A glutamate projects from a helix of the target, a DUF4286 family protein from Pseudomonadota, in an acidic patch bordered by hydrophobic residues and an extended stretch of backbone. The binder facing it was a 115-residue nanobody. All structures and binding outcomes here were predicted computationally rather than measured.

Target sequence: MGDTKTTLVEFVVQGPAPDEWRMVLVEQGPWAPPLDGHLSRLQDRMYGCVEAALDGQLAERFPQSHGQHVVIQIDCYDLPRREVEEFFDRFSQGVFKYPDYRDALVASPFVKTLRFEIAFDADDRT

Starting nanobody: EVQLVESGGGLVQTGDSLRLSCAASGSDFSKYTMAWFRQAPGKQRELVARVLRSGAKFYADFAKVRFTISRDTAKQTVYLQMSSLRPEDTAVYYCAVSNFRDRYWGQGTQVTVSS

Structure prediction before any mutation:
Amino acid sequence: MGDTKTTLVEFVVQGPAPDEWRMVLVEQGPWAPPLDGHLSRLQDRMYGCVEAALDGQLAERFPQSHGQHVVIQIDCYDLPRREVEEFFDRFSQGVFKYPDYRDALVASPFVKTLRFEIAFDADDRT
Amino acid sequence: EVQLVESGGGLVQTGDSLRLSCAASGSDFSKYTMAWFRQAPGKQRELVARVLRSGAKFYADFAKVRFTISRDTAKQTVYLQMSSLRPEDTAVYYCAVSNFRDRYWGQGTQVTVSS
């Protein structure tokens, strides 16, 4: 095993629709400045989730998700909302404009659709 | 127990080419995304290129023209072919592989491009 390992996804949940599967990333602040490193890490996690969904890694672990809808969901707690939303909008609107990711989505037997959601303090049970 | 071993780094001159290799062991890497990242002194680690298990490839803007990622599934190896190297390409280059939960990193290989 290499000396470093990073987490990409905290949870996978089905729902709320029965044909919808959510890869949940939790980002817990506060983020100490500078934000660049934190945003770069979040970007890497989101790309990792896209890759895992399109490649069938999600369907391998959760066979019921095969050919269904996937949502990459980011739950943010105590984060700088404006900066994170700006990054999220740029990523979510741009990732499938790259031919390689677009072609992978079209060709994937594992994912019918793939979309992104973000929420700030959406589950404030702390 | 994922193990990643990078090789092929070194000191080269502006305009040269290098091919980086990363041999992966300890698992069946046909099921993983493989990638190269780099980190220059004082900068954040940044993506260079990825290759999905489907063969789809993604490149950072700075790499789109000059660098090519590829993988050899039989050898469990990912490559980065770098052309027209410039001093600003000087960095430690890291191999990475990922499944849906985790990403694993190699130790890195130094590439130094002199003017």

Numbering is sequential along each chain, with no antibody scheme applied. Substitutions were made in the nanobody, and each mutant was compared with the working design, the best one up to that point.

## Mutant 1: Ser98

p.Ser98Tyr in CDR3 was predicted to diminish binding. The serine had only grazed target Leu8 and Gln57, and with tyrosine the complex could not be modelled reliably. There may have been too little room for a ring.

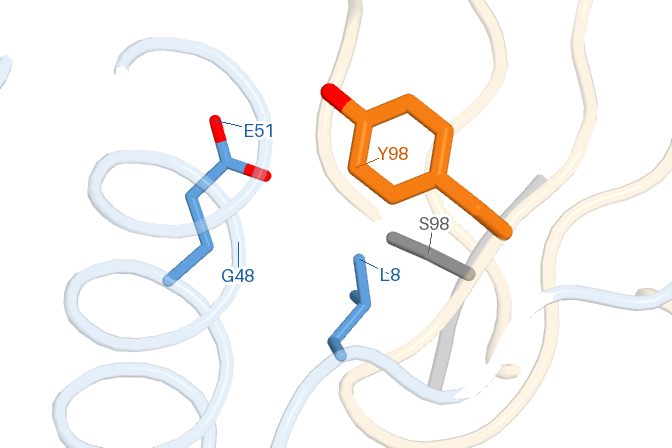
p.Ser98Tyr near target Leu8, Gly48 and Glu51, with the old side chain gray, the new one orange and target residues blue. The close-ups each come from a single predicted structure, whose polar contacts are dashed; some don't hold up in repeat predictions, and the text doesn't count them.

## Mutant 2: Arg103

p.Arg103Ala was expected to hurt. This CDR3 arginine had paired its backbone with target Thr6, lain against Leu8 and formed salt bridges with Asp44 and Glu51. Alanine gave no dependable pose, probably because it lacked both reach and charge.

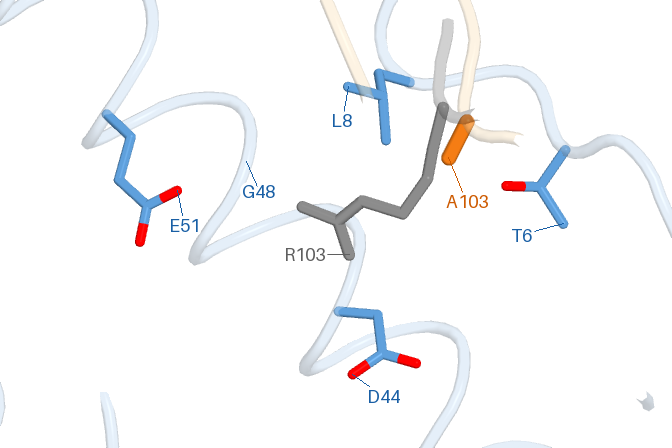
p.Arg103Ala with target Thr6, Leu8, Asp44 and Glu51.

## Mutant 3: Leu52 and Phe58

With p.Leu52Phe + p.Phe58Ile in CDR2, predicted affinity rose. Phe52 kept the leucine's contact with target Glu51 and also reached Asp55, while Ile58 touched target Asp100 as well as Tyr101. The pair may have fitted the helices more closely, though neither substitution could be credited alone. Both entered the working design.

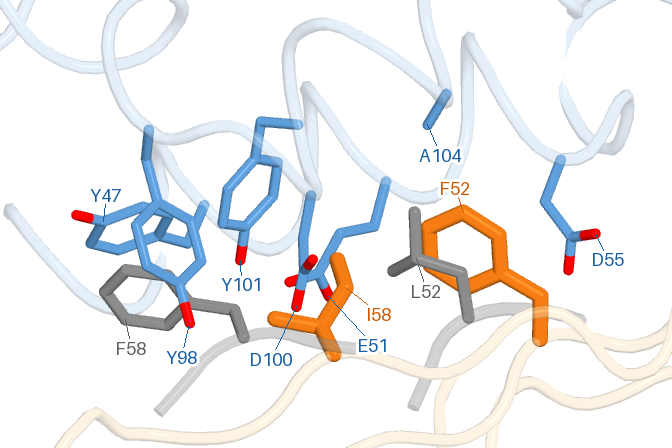
p.Leu52Phe + p.Phe58Ile with target Glu51, Asp55, Asp100 and Tyr101.

## Mutant 4: Arg50 and Phe52

p.Arg50Ala + p.Phe52Ile was predicted to diminish binding sharply. In CDR2, Arg50 had formed a salt bridge with target Glu51 and a hydrogen bond with Tyr101, and Phe52 had covered Glu51 and Asp55. The mutant's placement was uncertain. Lost charge was a plausible cause, but the smaller residue at 52 may have contributed.

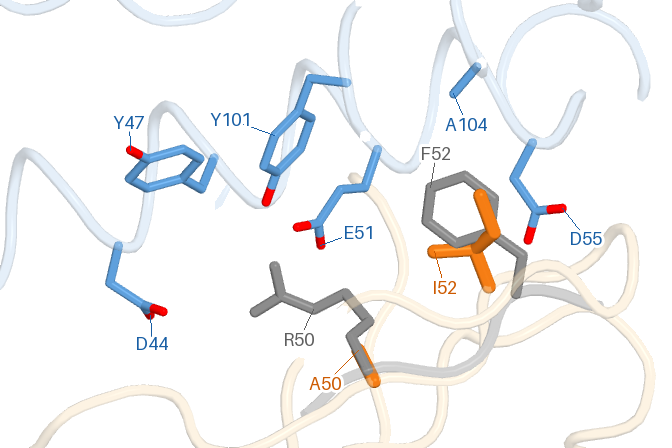
p.Arg50Ala + p.Phe52Ile, laid onto the earlier pose, with target Glu51, Asp55 and Tyr101.

## Mutant 5: Asp102

p.Asp102Asn in CDR3 left predicted affinity about level. Asparagine still rested against target Lys5 but gave up the salt bridge, suggesting that this charge pair mattered little. Asp102 was retained.

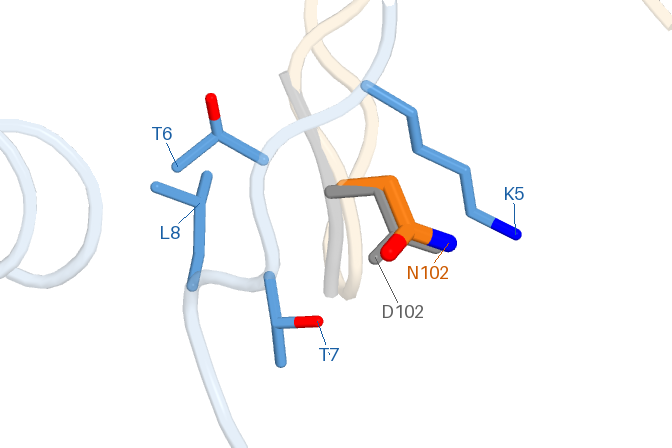
p.Asp102Asn with target Lys5, Thr6 and Thr7.

## Mutant 6: Arg103

Predicted affinity fell steeply with p.Arg103Phe, and no reliable complex emerged. A ring could in principle pack against target Leu8, but it could not replace the salt bridges to Asp44 and Glu51. Taken with the alanine result, this suggested that the position needed positive charge and that bulk was no substitute.

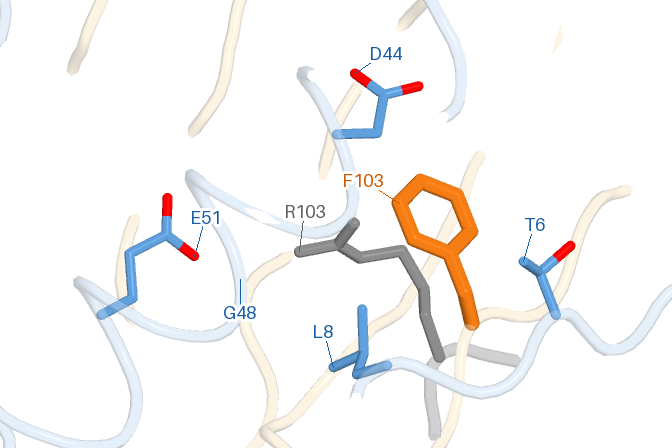
p.Arg103Phe with target Leu8, Asp44 and Glu51.

## Mutant 7: Thr33

p.Thr33Arg in CDR1 was predicted to boost binding greatly. Threonine had hydrogen-bonded to target Asp55 and Gln57. Arginine kept a bond to Gln57, stretched along Glu51, Ala52 and Asp55, and added a salt bridge to Glu51 and a hydrogen bond to the Gly48 backbone. Its length and charged tip appeared well suited to this acidic helix. Arg33 joined the working design.

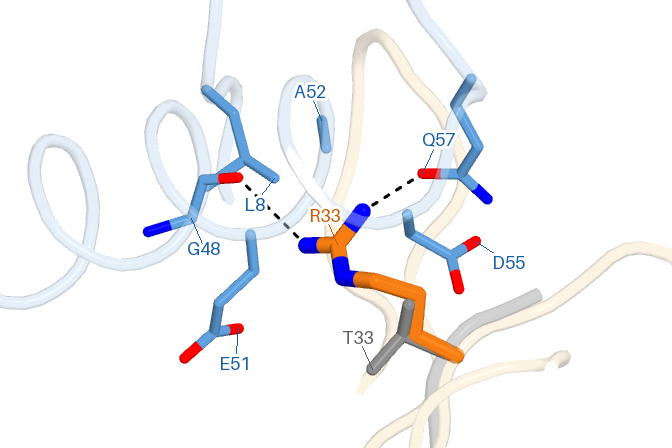
p.Thr33Arg with target Gly48, Glu51, Ala52, Asp55 and Gln57.

## Mutant 8: Arg33 and Phe52

p.Arg33Ser + p.Phe52Leu was expected to hurt. Serine managed a hydrogen bond to target Glu51 but lacked the arginine's salt bridge and packing. Leu52 touched Glu51 and Asp55 just as phenylalanine had, so position 33 was the likelier cause.

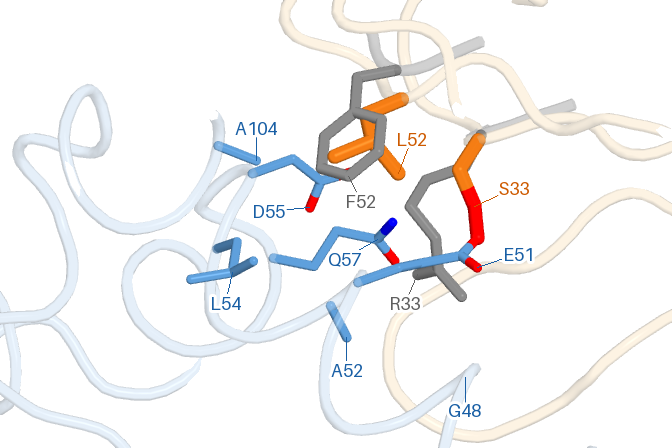
p.Arg33Ser + p.Phe52Leu with target Gly48, Glu51, Asp55 and Gln57.

## Mutant 9: Arg33

With p.Arg33Ser alone, predicted affinity fell. The serine only brushed target Asp55 and Gln57, and the bonds to Gly48 and Glu51 were gone. Shortening this side chain was therefore enough to cause a predicted loss.

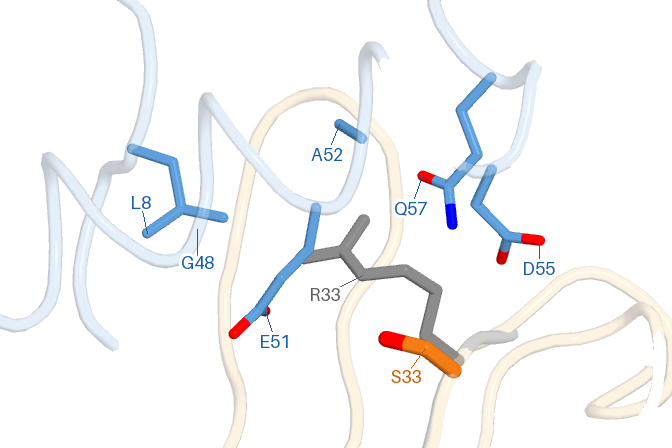
p.Arg33Ser with target Gly48, Glu51, Asp55 and Gln57.

## Mutant 10: Arg33 and Arg101

p.Arg33Ser + p.Arg101Ala was predicted to diminish binding. Ser33 again made little contact. In CDR3, Ala101 preserved the backbone pairing with target Leu8 and Val9, lost a hydrogen bond to the Glu10 backbone and removed a positive charge close to target Arg61. Any relief of repulsion did not make up for the losses.

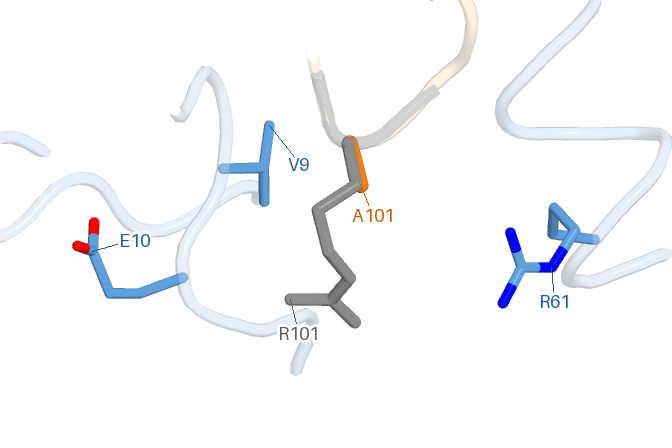
p.Arg101Ala with target Val9, Glu10 and Arg61.

## Mutant 11: Arg50

p.Arg50Lys was expected to make little difference. Lysine reproduced the salt bridge with target Glu51 and the hydrogen bond with target Tyr101, so either long cation seemed to serve. The working design kept arginine.

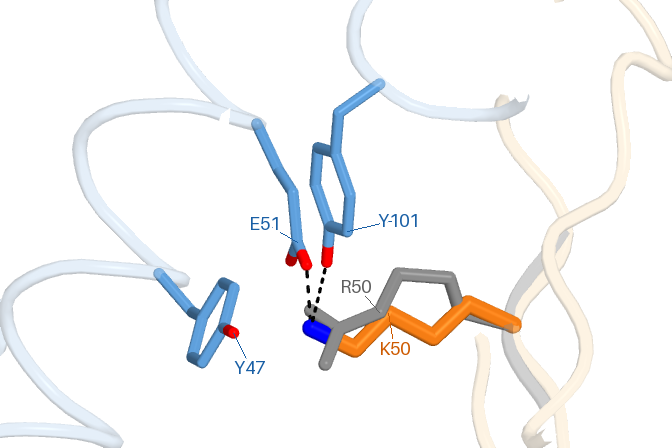
p.Arg50Lys with target Tyr47, Glu51 and Tyr101.

## Mutant 12: Arg53 and Asn99

p.Arg53Leu + p.Asn99Tyr was expected to hurt badly. Arg53 in CDR2 had formed salt bridges with target Asp55 and Glu60, while Asn99 in CDR3 had scarcely touched Leu8 and Gln57. The mutant could not be placed with confidence. Lost charge, crowding by tyrosine or both could have been responsible.

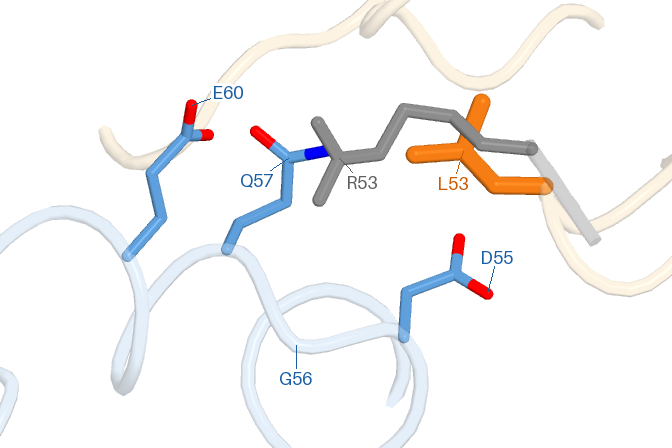
p.Arg53Leu with target Asp55, Gln57 and Glu60.

## Mutant 13: Ile58

Predicted affinity held roughly steady with p.Ile58Met. Methionine lay against target Asp100 and Tyr101 as isoleucine had, suggesting some tolerance of hydrophobic shape here. Ile58 stayed.

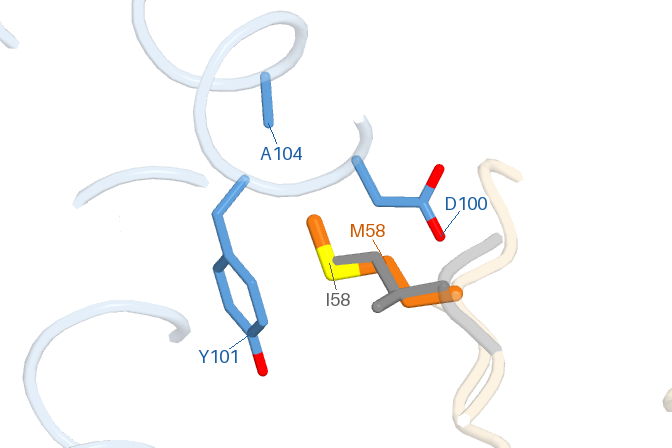
p.Ile58Met with target Asp100, Tyr101 and Ala104.

## Mutant 14: Arg33 and Ser98

With p.Arg33Lys + p.Ser98Thr, predicted affinity fell heavily. No trustworthy pose remained in which to follow Arg33's bonds to target Gly48, Glu51 and Gln57, or Ser98's backbone bond to Gln57. Lysine may have failed to match arginine's broad hydrogen-bonding tip, or the branched threonine may have crowded CDR3.

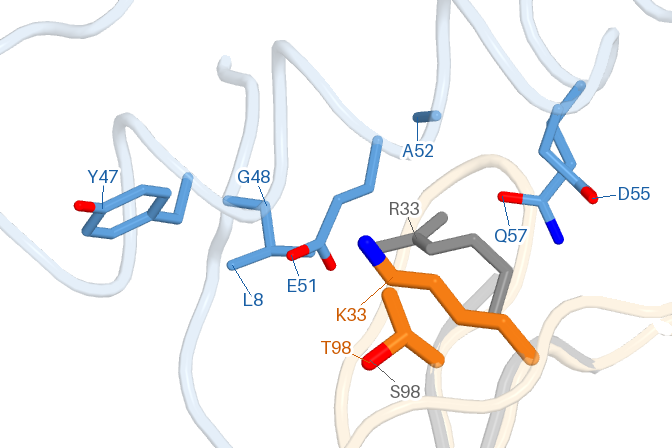
p.Arg33Lys + p.Ser98Thr, laid onto the earlier pose, with target Leu8, Gly48, Glu51 and Gln57.

## Mutant 15: Arg53 and Ile58

p.Arg53Lys + p.Ile58Ser was predicted to diminish binding severely. Lys53 kept the salt bridge to target Glu60 but lost the one to Asp55, along with packing on Asp55 and Gln57. Ser58 traded packing on target Asp100 and Tyr101 for a hydrogen bond to Asp100. Both sites lost contact, and their shares of the effect could not be separated.

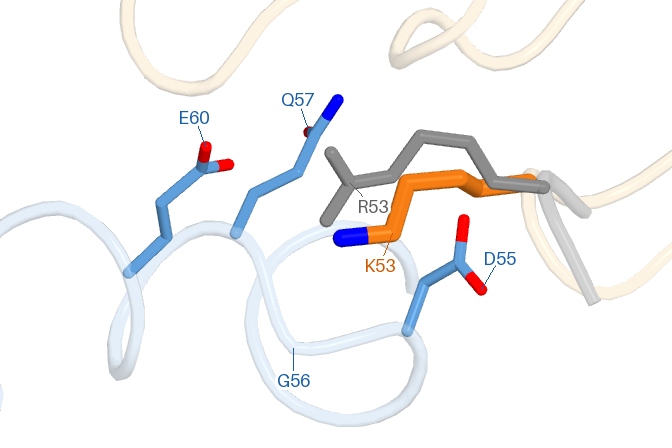
p.Arg53Lys with target Asp55, Gln57 and Glu60.

## Mutant 16: Tyr59 and Phe100

p.Tyr59Asn + p.Phe100Pro was expected to hurt greatly. In CDR2, position 59 lost its backbone hydrogen bond to target Asp100. In CDR3, Phe100 had nestled among target Val9, Val12, Met23, Gln57, Leu58, Arg61 and Phe62, whereas proline reached only Gln57 and Arg61. An emptied hydrophobic pocket or a constrained loop may have added to the loss at 59.

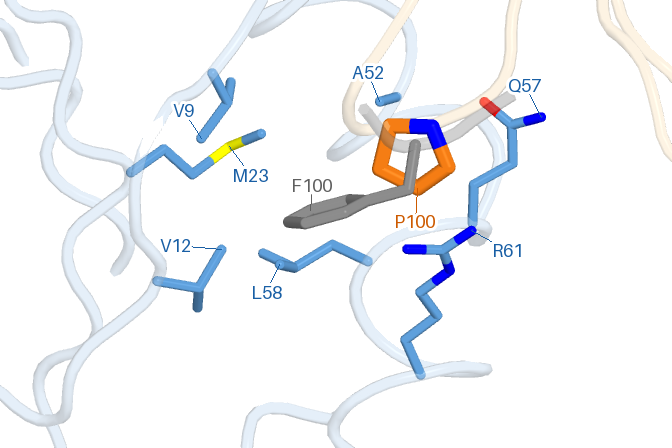
p.Phe100Pro with target Val12, Met23, Gln57, Leu58 and Arg61.

## Mutant 17: Phe100

p.Phe100Leu was predicted to boost binding. Leucine touched less of the pocket than phenylalanine but kept target Leu58, Arg61 and Phe62. The contacts did not explain the gain, although a smaller hydrophobe may have fitted with less strain. Leu100 was carried forward.

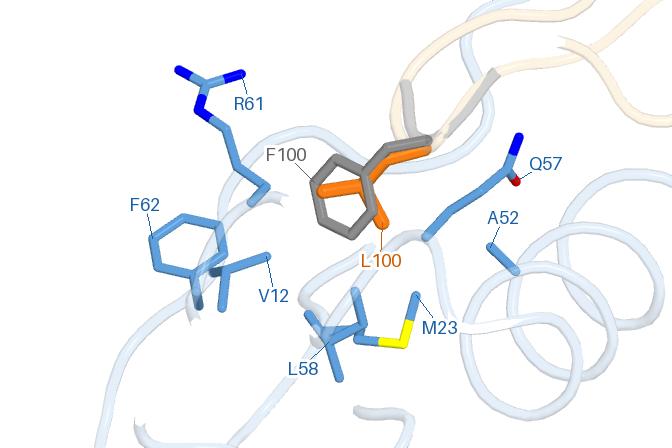
p.Phe100Leu with target Leu58, Arg61 and Phe62.

## The final design

The best design overall carried p.Thr33Arg + p.Leu52Phe + p.Phe58Ile + p.Phe100Leu. Its interface was modelled with confidence, and its predicted affinity was far above that of the starting nanobody.

Final nanobody: EVQLVESGGGLVQTGDSLRLSCAASGSDFSKYRMAWFRQAPGKQRELVARVFRSGAKIYADFAKVRFTISRDTAKQTVYLQMSSLRPEDTAVYYCAVSNLRDRYWGQGTQVTVSS

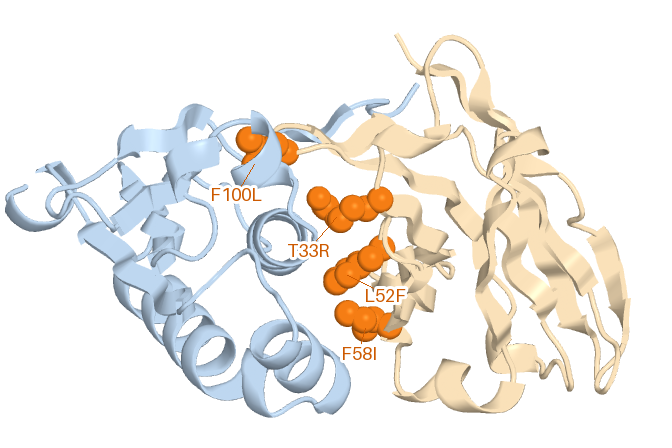
The final complex, with the target pale blue, the nanobody pale orange and side chains that differ from the start as orange spheres.

## What the target asked of a binder

The predictions favored long, positive side chains facing the target's acids. Nanobody Arg33 and Arg50 engaged Glu51, Arg53 engaged Asp55 and Glu60, and Arg103 engaged Asp44. Single substitutions supported arginine at 33 and 103 and showed that lysine could serve at 50, while the evidence at 53 came only from paired changes.

Hydrophobic residues were favored around these charges: leucine at nanobody position 100 against target Leu58, Arg61 and Phe62, isoleucine or methionine at 58 against target Tyr101, and phenylalanine at 52, though its advantage was never isolated. Backbone bonds from nanobody residues 101, 103 and 105 held the target's N-terminal stretch, and the charge at 102 appeared dispensable.

The predictions disfavored short side chains at 33, alanine or phenylalanine at 103, and tyrosine at 98. Removing the charge at 50 or 53, using lysine at 33 or 53, and placing serine at 58 or proline at 100 also warranted caution, although each was tested only alongside another substitution.